# Shaping a minibinder against a bacterial sulfatase-modifying factor domain

A phenylalanine sits between a proline and a glutamate in one loop of our target, a bacterial sulfatase-modifying factor enzyme domain-containing protein. A 67-residue minibinder lays its first helix across this loop and its neighbours. Every structure and outcome here comes from computer prediction, with nothing measured in the laboratory.

Target: MVMTETPSPPQEKTVKAPRKVIKQKPNNSKLESETSSEPYPIHKRIKTTFFYIGENDIYKSGVIDNGSSAWTENWVKAYGGIDFPDKRDGYFPAGFIPKENPFYFALPYNDVTDHGHKESVKSIPILKKWKALEDSKGSDDFVSYCKNKWIKINYRGKVCYAQWEDVGPFETDDVNYVFGNARPKNKKNGGVGLDISPACFKYLGMKDNDYTDWQFVDFKDVPDGPWLKYITISNPKW

Starting binder: MLSYKMLAFEIKLLFRQFLRSGGEITFEEFKRDVEELVRKEPRFEVRVIREETPEGSRYKIYLSEKS

Here is the predicted structure of the unmutated complex.
Amino acid sequence: MVMTETPSPPQEKTVKAPRKVIKQKPNNSKLESETSSEPYPIHKRIKTTFFYIGENDIYKSGVIDNGSSAWTENWVKAYGGIDFPDKRDGYFPAGFIPKENPFYFALPYNDVTDHGHKESVKSIPILKKWKALEDSKGSDDFVSYCKNKWIKINYRGKVCYAQWEDVGPFETDDVNYVFGNARPKNKKNGGVGLDISPACFKYLGMKDNDYTDWQFVDFKDVPDGPWLKYITISNPKW
Amino acid sequence: MLSYKMLAFEIKLLFRQFLRSGGEITFEEFKRDVEELVRKEPRFEVRVIREETPEGSRYKIYLSEKS
């Protein structure tokens, strides 16, 4: 179950009212001195590459399940089909109505292990916040705290928003990059640190792998745009 | 110690990036990285094979538990 930052009860809002009310935060308060920088780090000039749900379904492998993500065993089924980059209706897949957000990304941190959550979820402020949300809902120990959370992606002044749906590139435990100010631990492929979906790639106008800036955002701060048409709410246990 | 499922997922990450590198990651580098990853898990062994076909390269990755 996805419980936190999704607009599951549309009837609670006639127009997006609940989302806009959180914008009123104190100015020049003591809390600002504790975060002399932004509350969430801005990750600048991150080598960013393209990926999609169902990619590699046509490859023969004895081990690789091309239909899954780190947090969803049958990701193609959950989404509604393969997210082919060359079969689009605007930003959306052609030929089926997606059941989940076509604006998705991967970052190199997985909070879930074979034995529950990593210890880092208890000490990193944003992860503690996300853990508290899932705990308040009574979520299973194998439900990701990270799945469905949002980032802002900036490419040469063009901005899109997307939900966290997979893990990578390369790393699964790059805490200091993902939640801090370090560069990606991975040094391969130009030091790639973010994978983005076809919808993101198209909206940003990217023609090839390139550099973006990204930052976590709370859902209340996500503006209107095509990334709100099909919001991912599922969060199955692993 | 990774399960089969988690190890297979990490191999998937390496493969995805190899395919997307535009030649920046060679097949031999990809193969080495997979072999290094699996060597850390003594329960498992891996074979990484590239086959050339008229349609291009095809890749086979076999991850198996040692008896």

Each round makes replacements in the incumbent, the best binder so far, and is judged against it. Replaced residues are always the binder's, and the residues they touch are the target's.

## Round 1

Problem: Arg16 lies against Phe51 and forms a salt bridge with Asp166, while Ile61 hydrogen-bonds to Gly62, backbone to backbone. What do R16I and I61F do?

Solution: Predicted binding is sharply reduced, and the binder cannot be placed reliably. Isoleucine cannot make the salt bridge, a plausible cause, though Phe61 may share the blame.

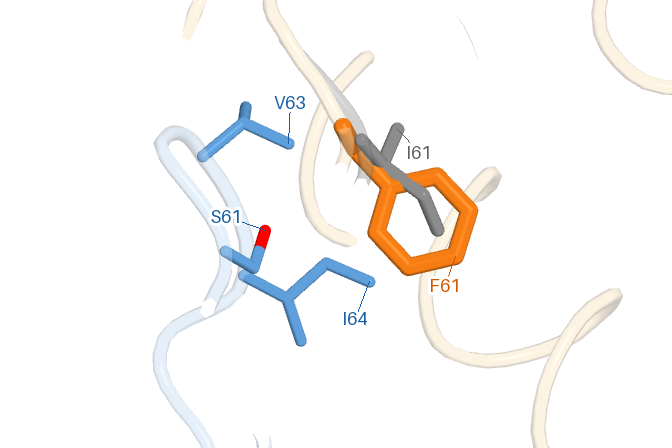
I61F, overlaid on the earlier pose near Ser61, Val63 and Ile64, with the old side chain gray, the new one orange and the target blue. Dashes in these pictures mark polar contacts in a single prediction; the discussion ignores those that don't recur across predictions.

## Round 2

Problem: Arg20 hydrogen-bonds to the Phe50 backbone, touches Phe51 and pairs with Glu55. How does R20H fare?

Solution: It is predicted to be helpful and joins the incumbent. Histidine keeps the Phe50 and Phe51 contacts, and trades the salt bridge for packing and a hydrogen bond with Glu55. A compact polar ring may fit here better than a long, flexible chain.

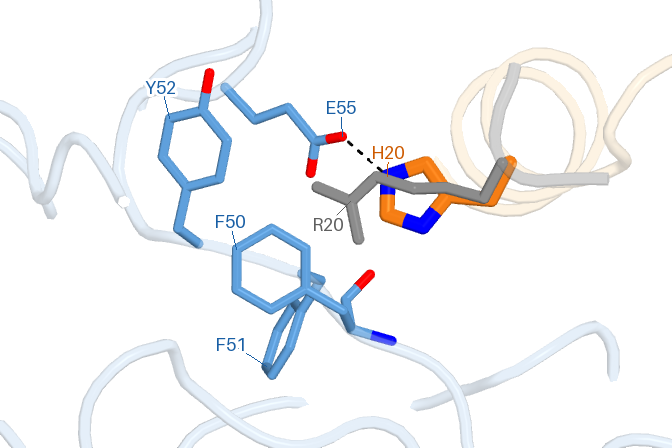
R20H with the target's Phe50, Phe51 and Glu55.

## Round 3

Problem: Leu63, on the binder's second strand, rests against Ile64. What follows from L63K?

Solution: Predicted binding is reduced. Lysine still touches Ile64, while several contacts of the binder's first helix rearrange. A charge may suit this nonpolar neighbour poorly, but the contacts give no clear explanation.

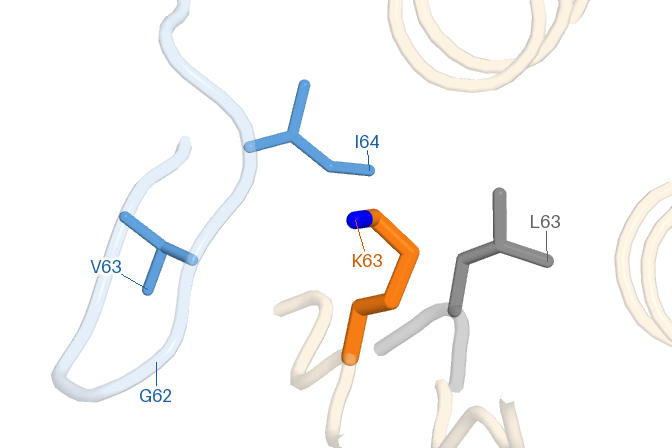
L63K beside the target's Gly62, Val63 and Ile64.

## Round 4

Problem: Gln17 touches Pro169 and Phe170 and hydrogen-bonds to Asp195; Glu29, in the second helix, has no lasting contact. What about Q17E with E29K?

Solution: The pair is predicted to be harmful. Glu17 keeps only Phe170, and Lys29 gains no partner. The likelier culprit is the negative charge brought near Asp195.

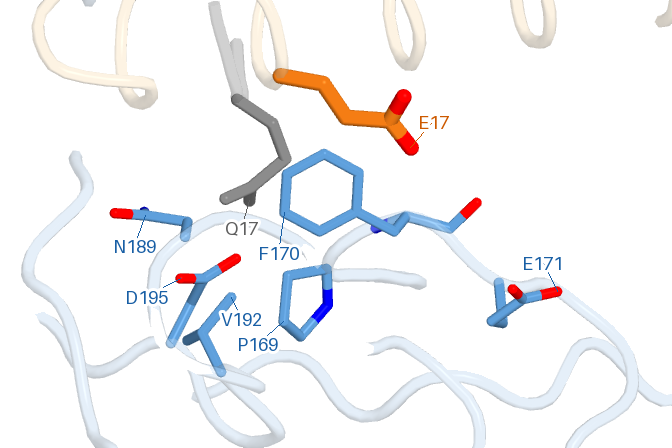
Q17E among the target's Pro169, Phe170 and Asp195.

## Round 5

Problem: Leu2 grazes Asp114, and Lys5 pairs with Glu73 and leans on Trp238. Where do L2Y and K5P lead?

Solution: They are predicted to be very harmful, leaving no dependable pose. Proline removes a charge and a backbone hydrogen-bond donor, so it may disturb the start of the helix. Tyrosine's part is unknown.

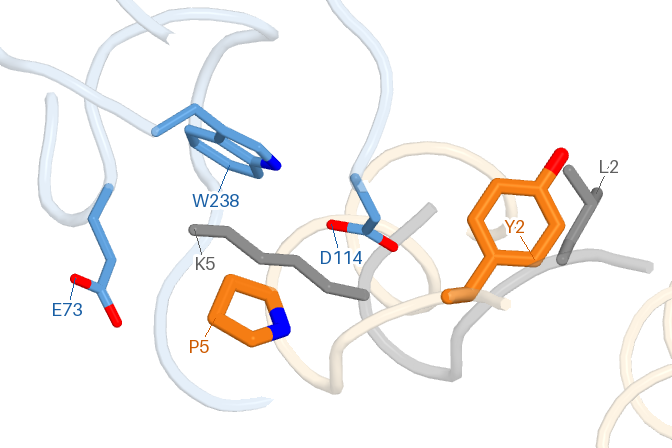
K5P and L2Y with the target's Glu73, Asp114 and Trp238.

## Round 6

Problem: Met6 sits against Thr113 and Trp238, and His20 engages Phe50, Phe51 and Glu55. What comes of M6R with H20K?

Solution: Predicted binding is reduced. Arg6 pairs with Asp114 and bonds to the Trp238 backbone, while Lys20 pairs with Glu55 and keeps the Phe50 bond. Both lose their earlier packing, which the two new salt bridges apparently do not repay.

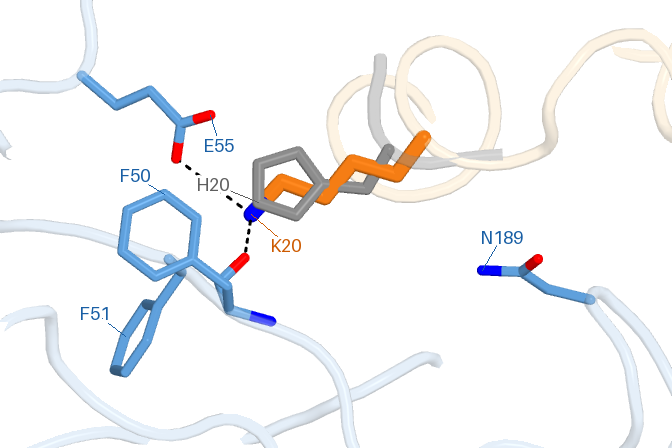
H20K near the target's Phe50, Phe51 and Glu55.

## Round 7

Problem: Phe15 only brushes Asn56 and Asn66, and His20 has the contacts just described. How do F15L and H20K do together?

Solution: This combination is predicted to be harmful. Leu15 just reaches Asn66, and Lys20 keeps Phe50 and Phe51 but loses Glu55. The binder's Lys5 also parts from Glu73. Suspicion falls on the recurring lysine replacement, without proof.

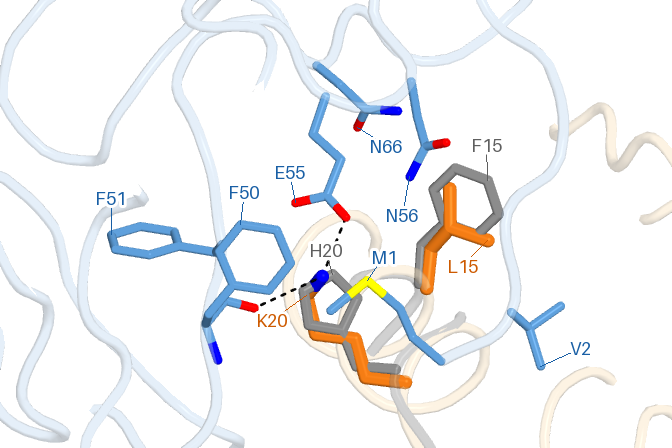
H20K and F15L with the target's Phe50, Phe51, Glu55, Asn56 and Asn66.

## Round 8

Problem: Leu13 lies against Phe170, and His20 sits by Phe50, Phe51 and Glu55. What happens with L13M and H20K?

Solution: Predicted binding is reduced, and the binder's placement becomes uncertain. Flexible methionine may cover Phe170 less well than leucine, but H20K is common to this round and the previous two.

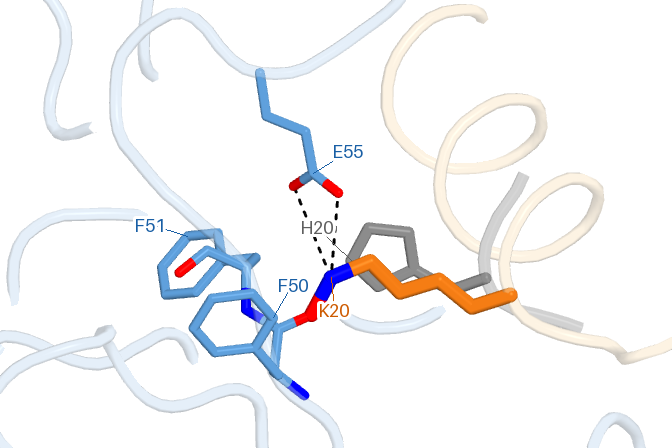
H20K alongside the target's Phe50, Phe51 and Glu55.

## Round 9

Problem: Gln17 meets Pro169, Phe170 and Asp195, while Glu29 has no regular partner. What is the effect of Q17S and E29D?

Solution: Predicted binding is essentially unchanged, so the incumbent stays. Ser17 touches only Phe170, and Asp29 remains unengaged. Neutral serine gives up the same contacts as glutamate in round 4, which suggests that charge was the trouble there.

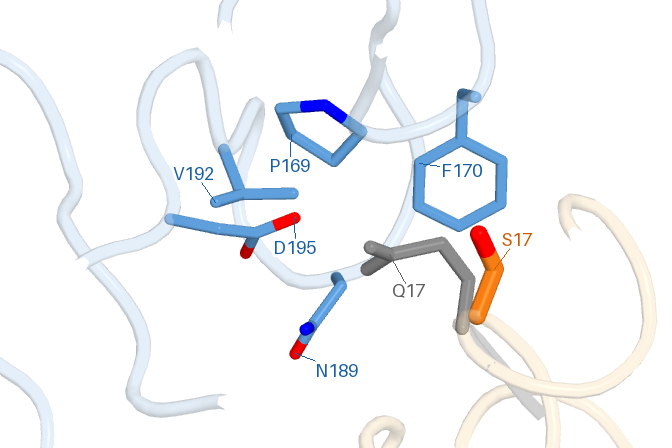
Q17S with the target's Pro169, Phe170 and Asp195.

## Round 10

Problem: Phe9 covers Ser69, Ala70 and Val167, and Leu14 skims Phe170. How do F9W and L14I compare?

Solution: They are predicted to be harmful. Trp9 keeps those partners and adds Thr172 and a hydrogen bond to Asp166, while Ile14 loses touch with the target. The larger ring may crowd the site, or branched isoleucine may suit the helix less well.

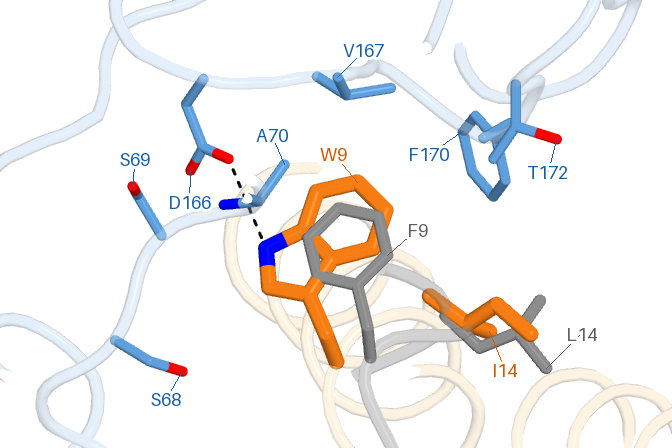
F9W and L14I near the target's Ser69, Ala70, Asp166, Val167 and Phe170.

## Round 11

Problem: Phe9 again rests on Ser69, Ala70 and Val167, and Glu24, in a binder loop, touches Asn189. What do F9S and E24G bring?

Solution: Predicted binding is greatly reduced, with no trustworthy pose. Serine probably leaves a nonpolar patch uncovered, and glycine may loosen the loop.

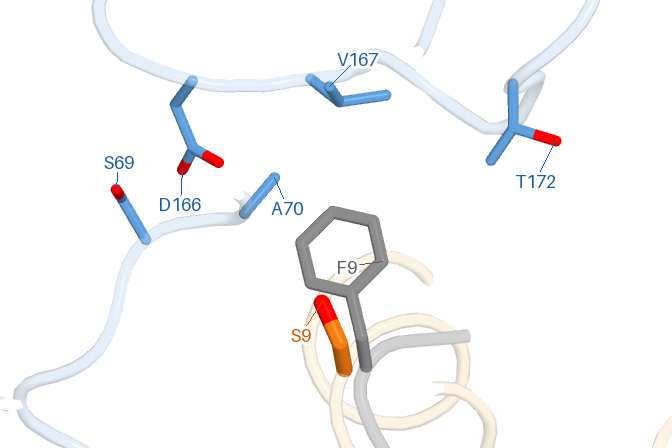
F9S facing the target's Ser69, Ala70 and Val167.

## Round 12

Problem: Lys12 touches Asn66 and hydrogen-bonds to Ser68, while Ile25 meets Phe170. What of K12R with I25V?

Solution: The pair is predicted to be harmless, and the incumbent is retained. Arg12 keeps Asn66 and bonds to the backbones of Ser68 and Ser69; Val25 touches Lys188 instead. Either basic side chain seems able to serve this polar loop.

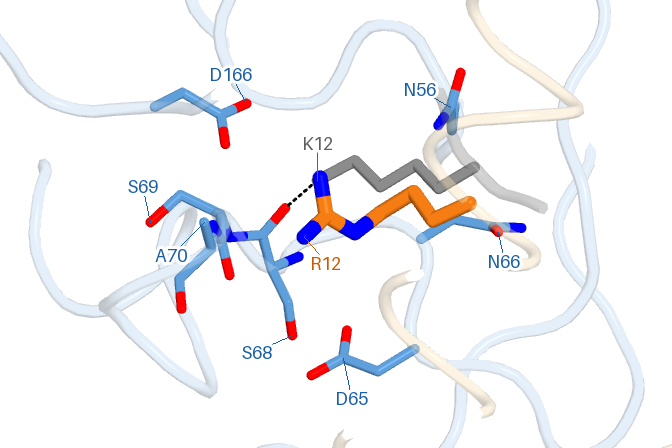
K12R among the target's Asn66, Ser68 and Ser69.

## Round 13

Problem: Leu14 makes only glancing contact with Phe170, and Arg58, on the second strand, has no persistent partner. What results from L14Y and R58K?

Solution: Predicted binding is greatly improved, and both replacements are carried forward. Tyr14 packs against Phe170 and Lys188, and the binder's Gln17 gains hydrogen bonds to Thr49 and Asn189. Since Lys58 stays unengaged, the likely source is tyrosine, whose ring can meet both an aromatic neighbour and a lysine chain.

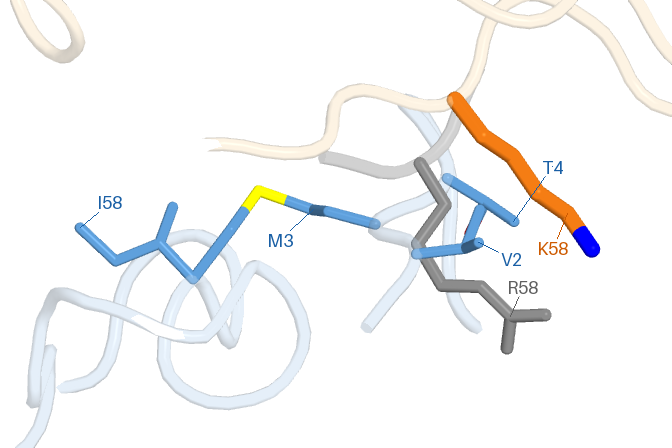
R58K with the target's Val2, Met3, Thr4 and Ile58.

## Round 14

Problem: Glu10 touches Thr172. Gln17 now bonds to Thr49, Asn189 and Asp195 and contacts Pro169, Phe170 and Val192. How do E10V and Q17D fare?

Solution: They are predicted to be harmful. The pose shifts, Val10 loses Thr172, and Asp17 exchanges those three hydrogen bonds for one to the Phe170 backbone. It also sits close to Asp195, so repulsion is again a reasonable inference.

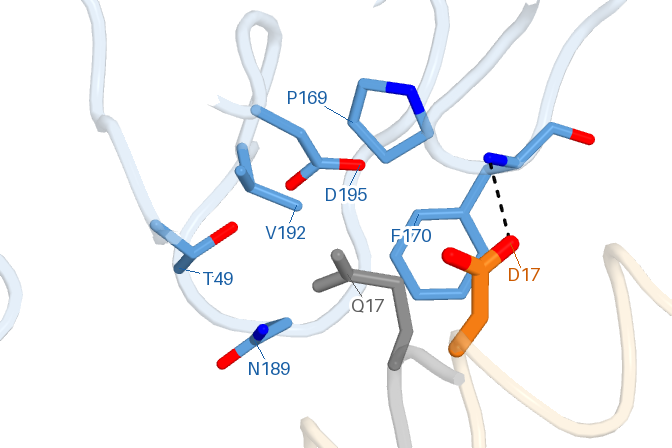
Q17D near the target's Thr49, Phe170, Asn189 and Asp195.

## Round 15

Problem: Phe9 now lies on Ala70 and Val167, while Phe15 has no stable contact. What do F9L and F15L do?

Solution: Predicted binding is improved, making this the incumbent. Leu9 keeps Ala70, Leu15 settles against Asn56 and Ile64, and the binder's Lys12 gains a salt bridge to Asp166. Smaller nonpolar side chains may let the helix seat better, though neither replacement is tested alone.

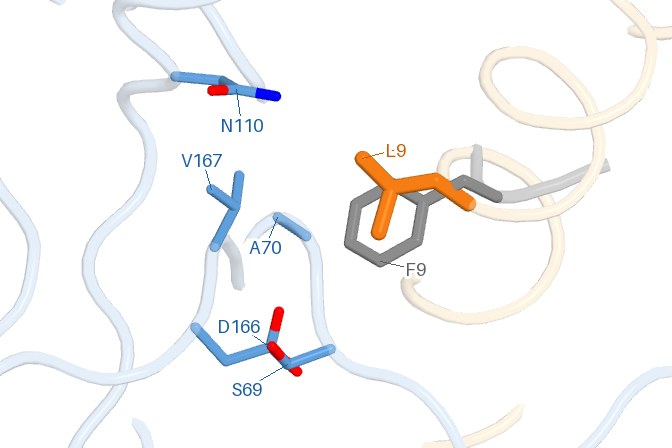
F9L beside the target's Ser69, Ala70 and Val167.

## Round 16

Problem: Arg16 contacts Phe51, pairs with Asp166 and Asp195, and hydrogen-bonds to Asn66 and the Val167 backbone. What does R16W do?

Solution: It is predicted to be very harmful. Tryptophan keeps only Phe51. This acidic pocket appears to need a positive charge with several hydrogen-bond donors, which also fits round 1.

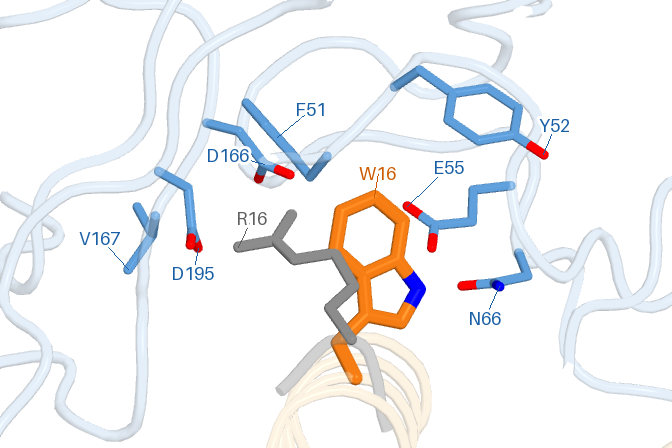
R16W among the target's Phe51, Asn66, Asp166 and Asp195.

## Round 17

Problem: Leu15 rests against Asn56 and Ile64. What follows from L15E?

Solution: Predicted binding is strongly reduced. Glutamate hydrogen-bonds to Asn56 but leaves Ile64, and the binder's Lys12 and Arg16 lose their bonds to Asn66. A charge beside this nonpolar spot probably costs more than one hydrogen bond returns.

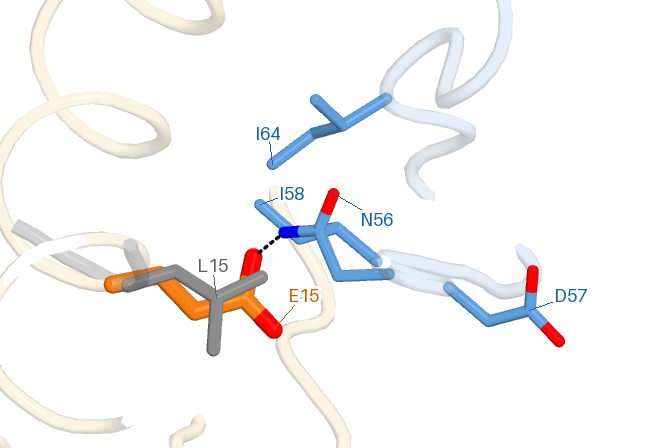
L15E with the target's Asn56 and Ile64.

## What the target wants

The best design is that of round 15, carrying F9L, L14Y, F15L, R20H and R58K. Its predicted binding is greatly improved over the start, with a confidently modelled interface.

Final binder: MLSYKMLALEIKLYLRQFLHSGGEITFEEFKRDVEELVRKEPRFEVRVIREETPEGSKYKIYLSEKS

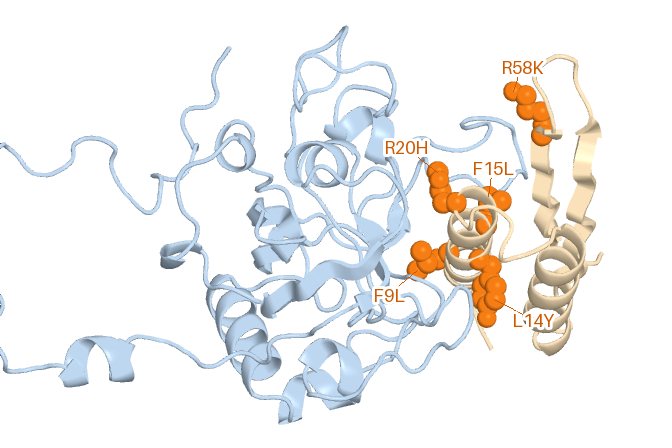
The final complex, with the target pale blue, the binder pale orange and side chains that differ from the start as orange spheres.

The binder's first helix carries most of the interface, supported by backbone pairing of its second strand with the target's Gly62 and Ile64. The predictions favor arginine at binder position 16, between the target's Asp166 and Asp195, and a basic residue at 12. Position 17 suits a neutral polar side chain, and position 20 a histidine beside the target's Phe50 and Glu55.

For packing, they favor leucine at 13 and tyrosine at 14 against the target's Phe170, with leucines at 9 and 15 against its Ala70 and Ile64.

They disfavor tryptophan at 16, glutamate at 15 and lysine at 63, each tested alone. Evidence from paired replacements also argues against acids at 17, lysine at 20, proline at 5, and serine or tryptophan at 9.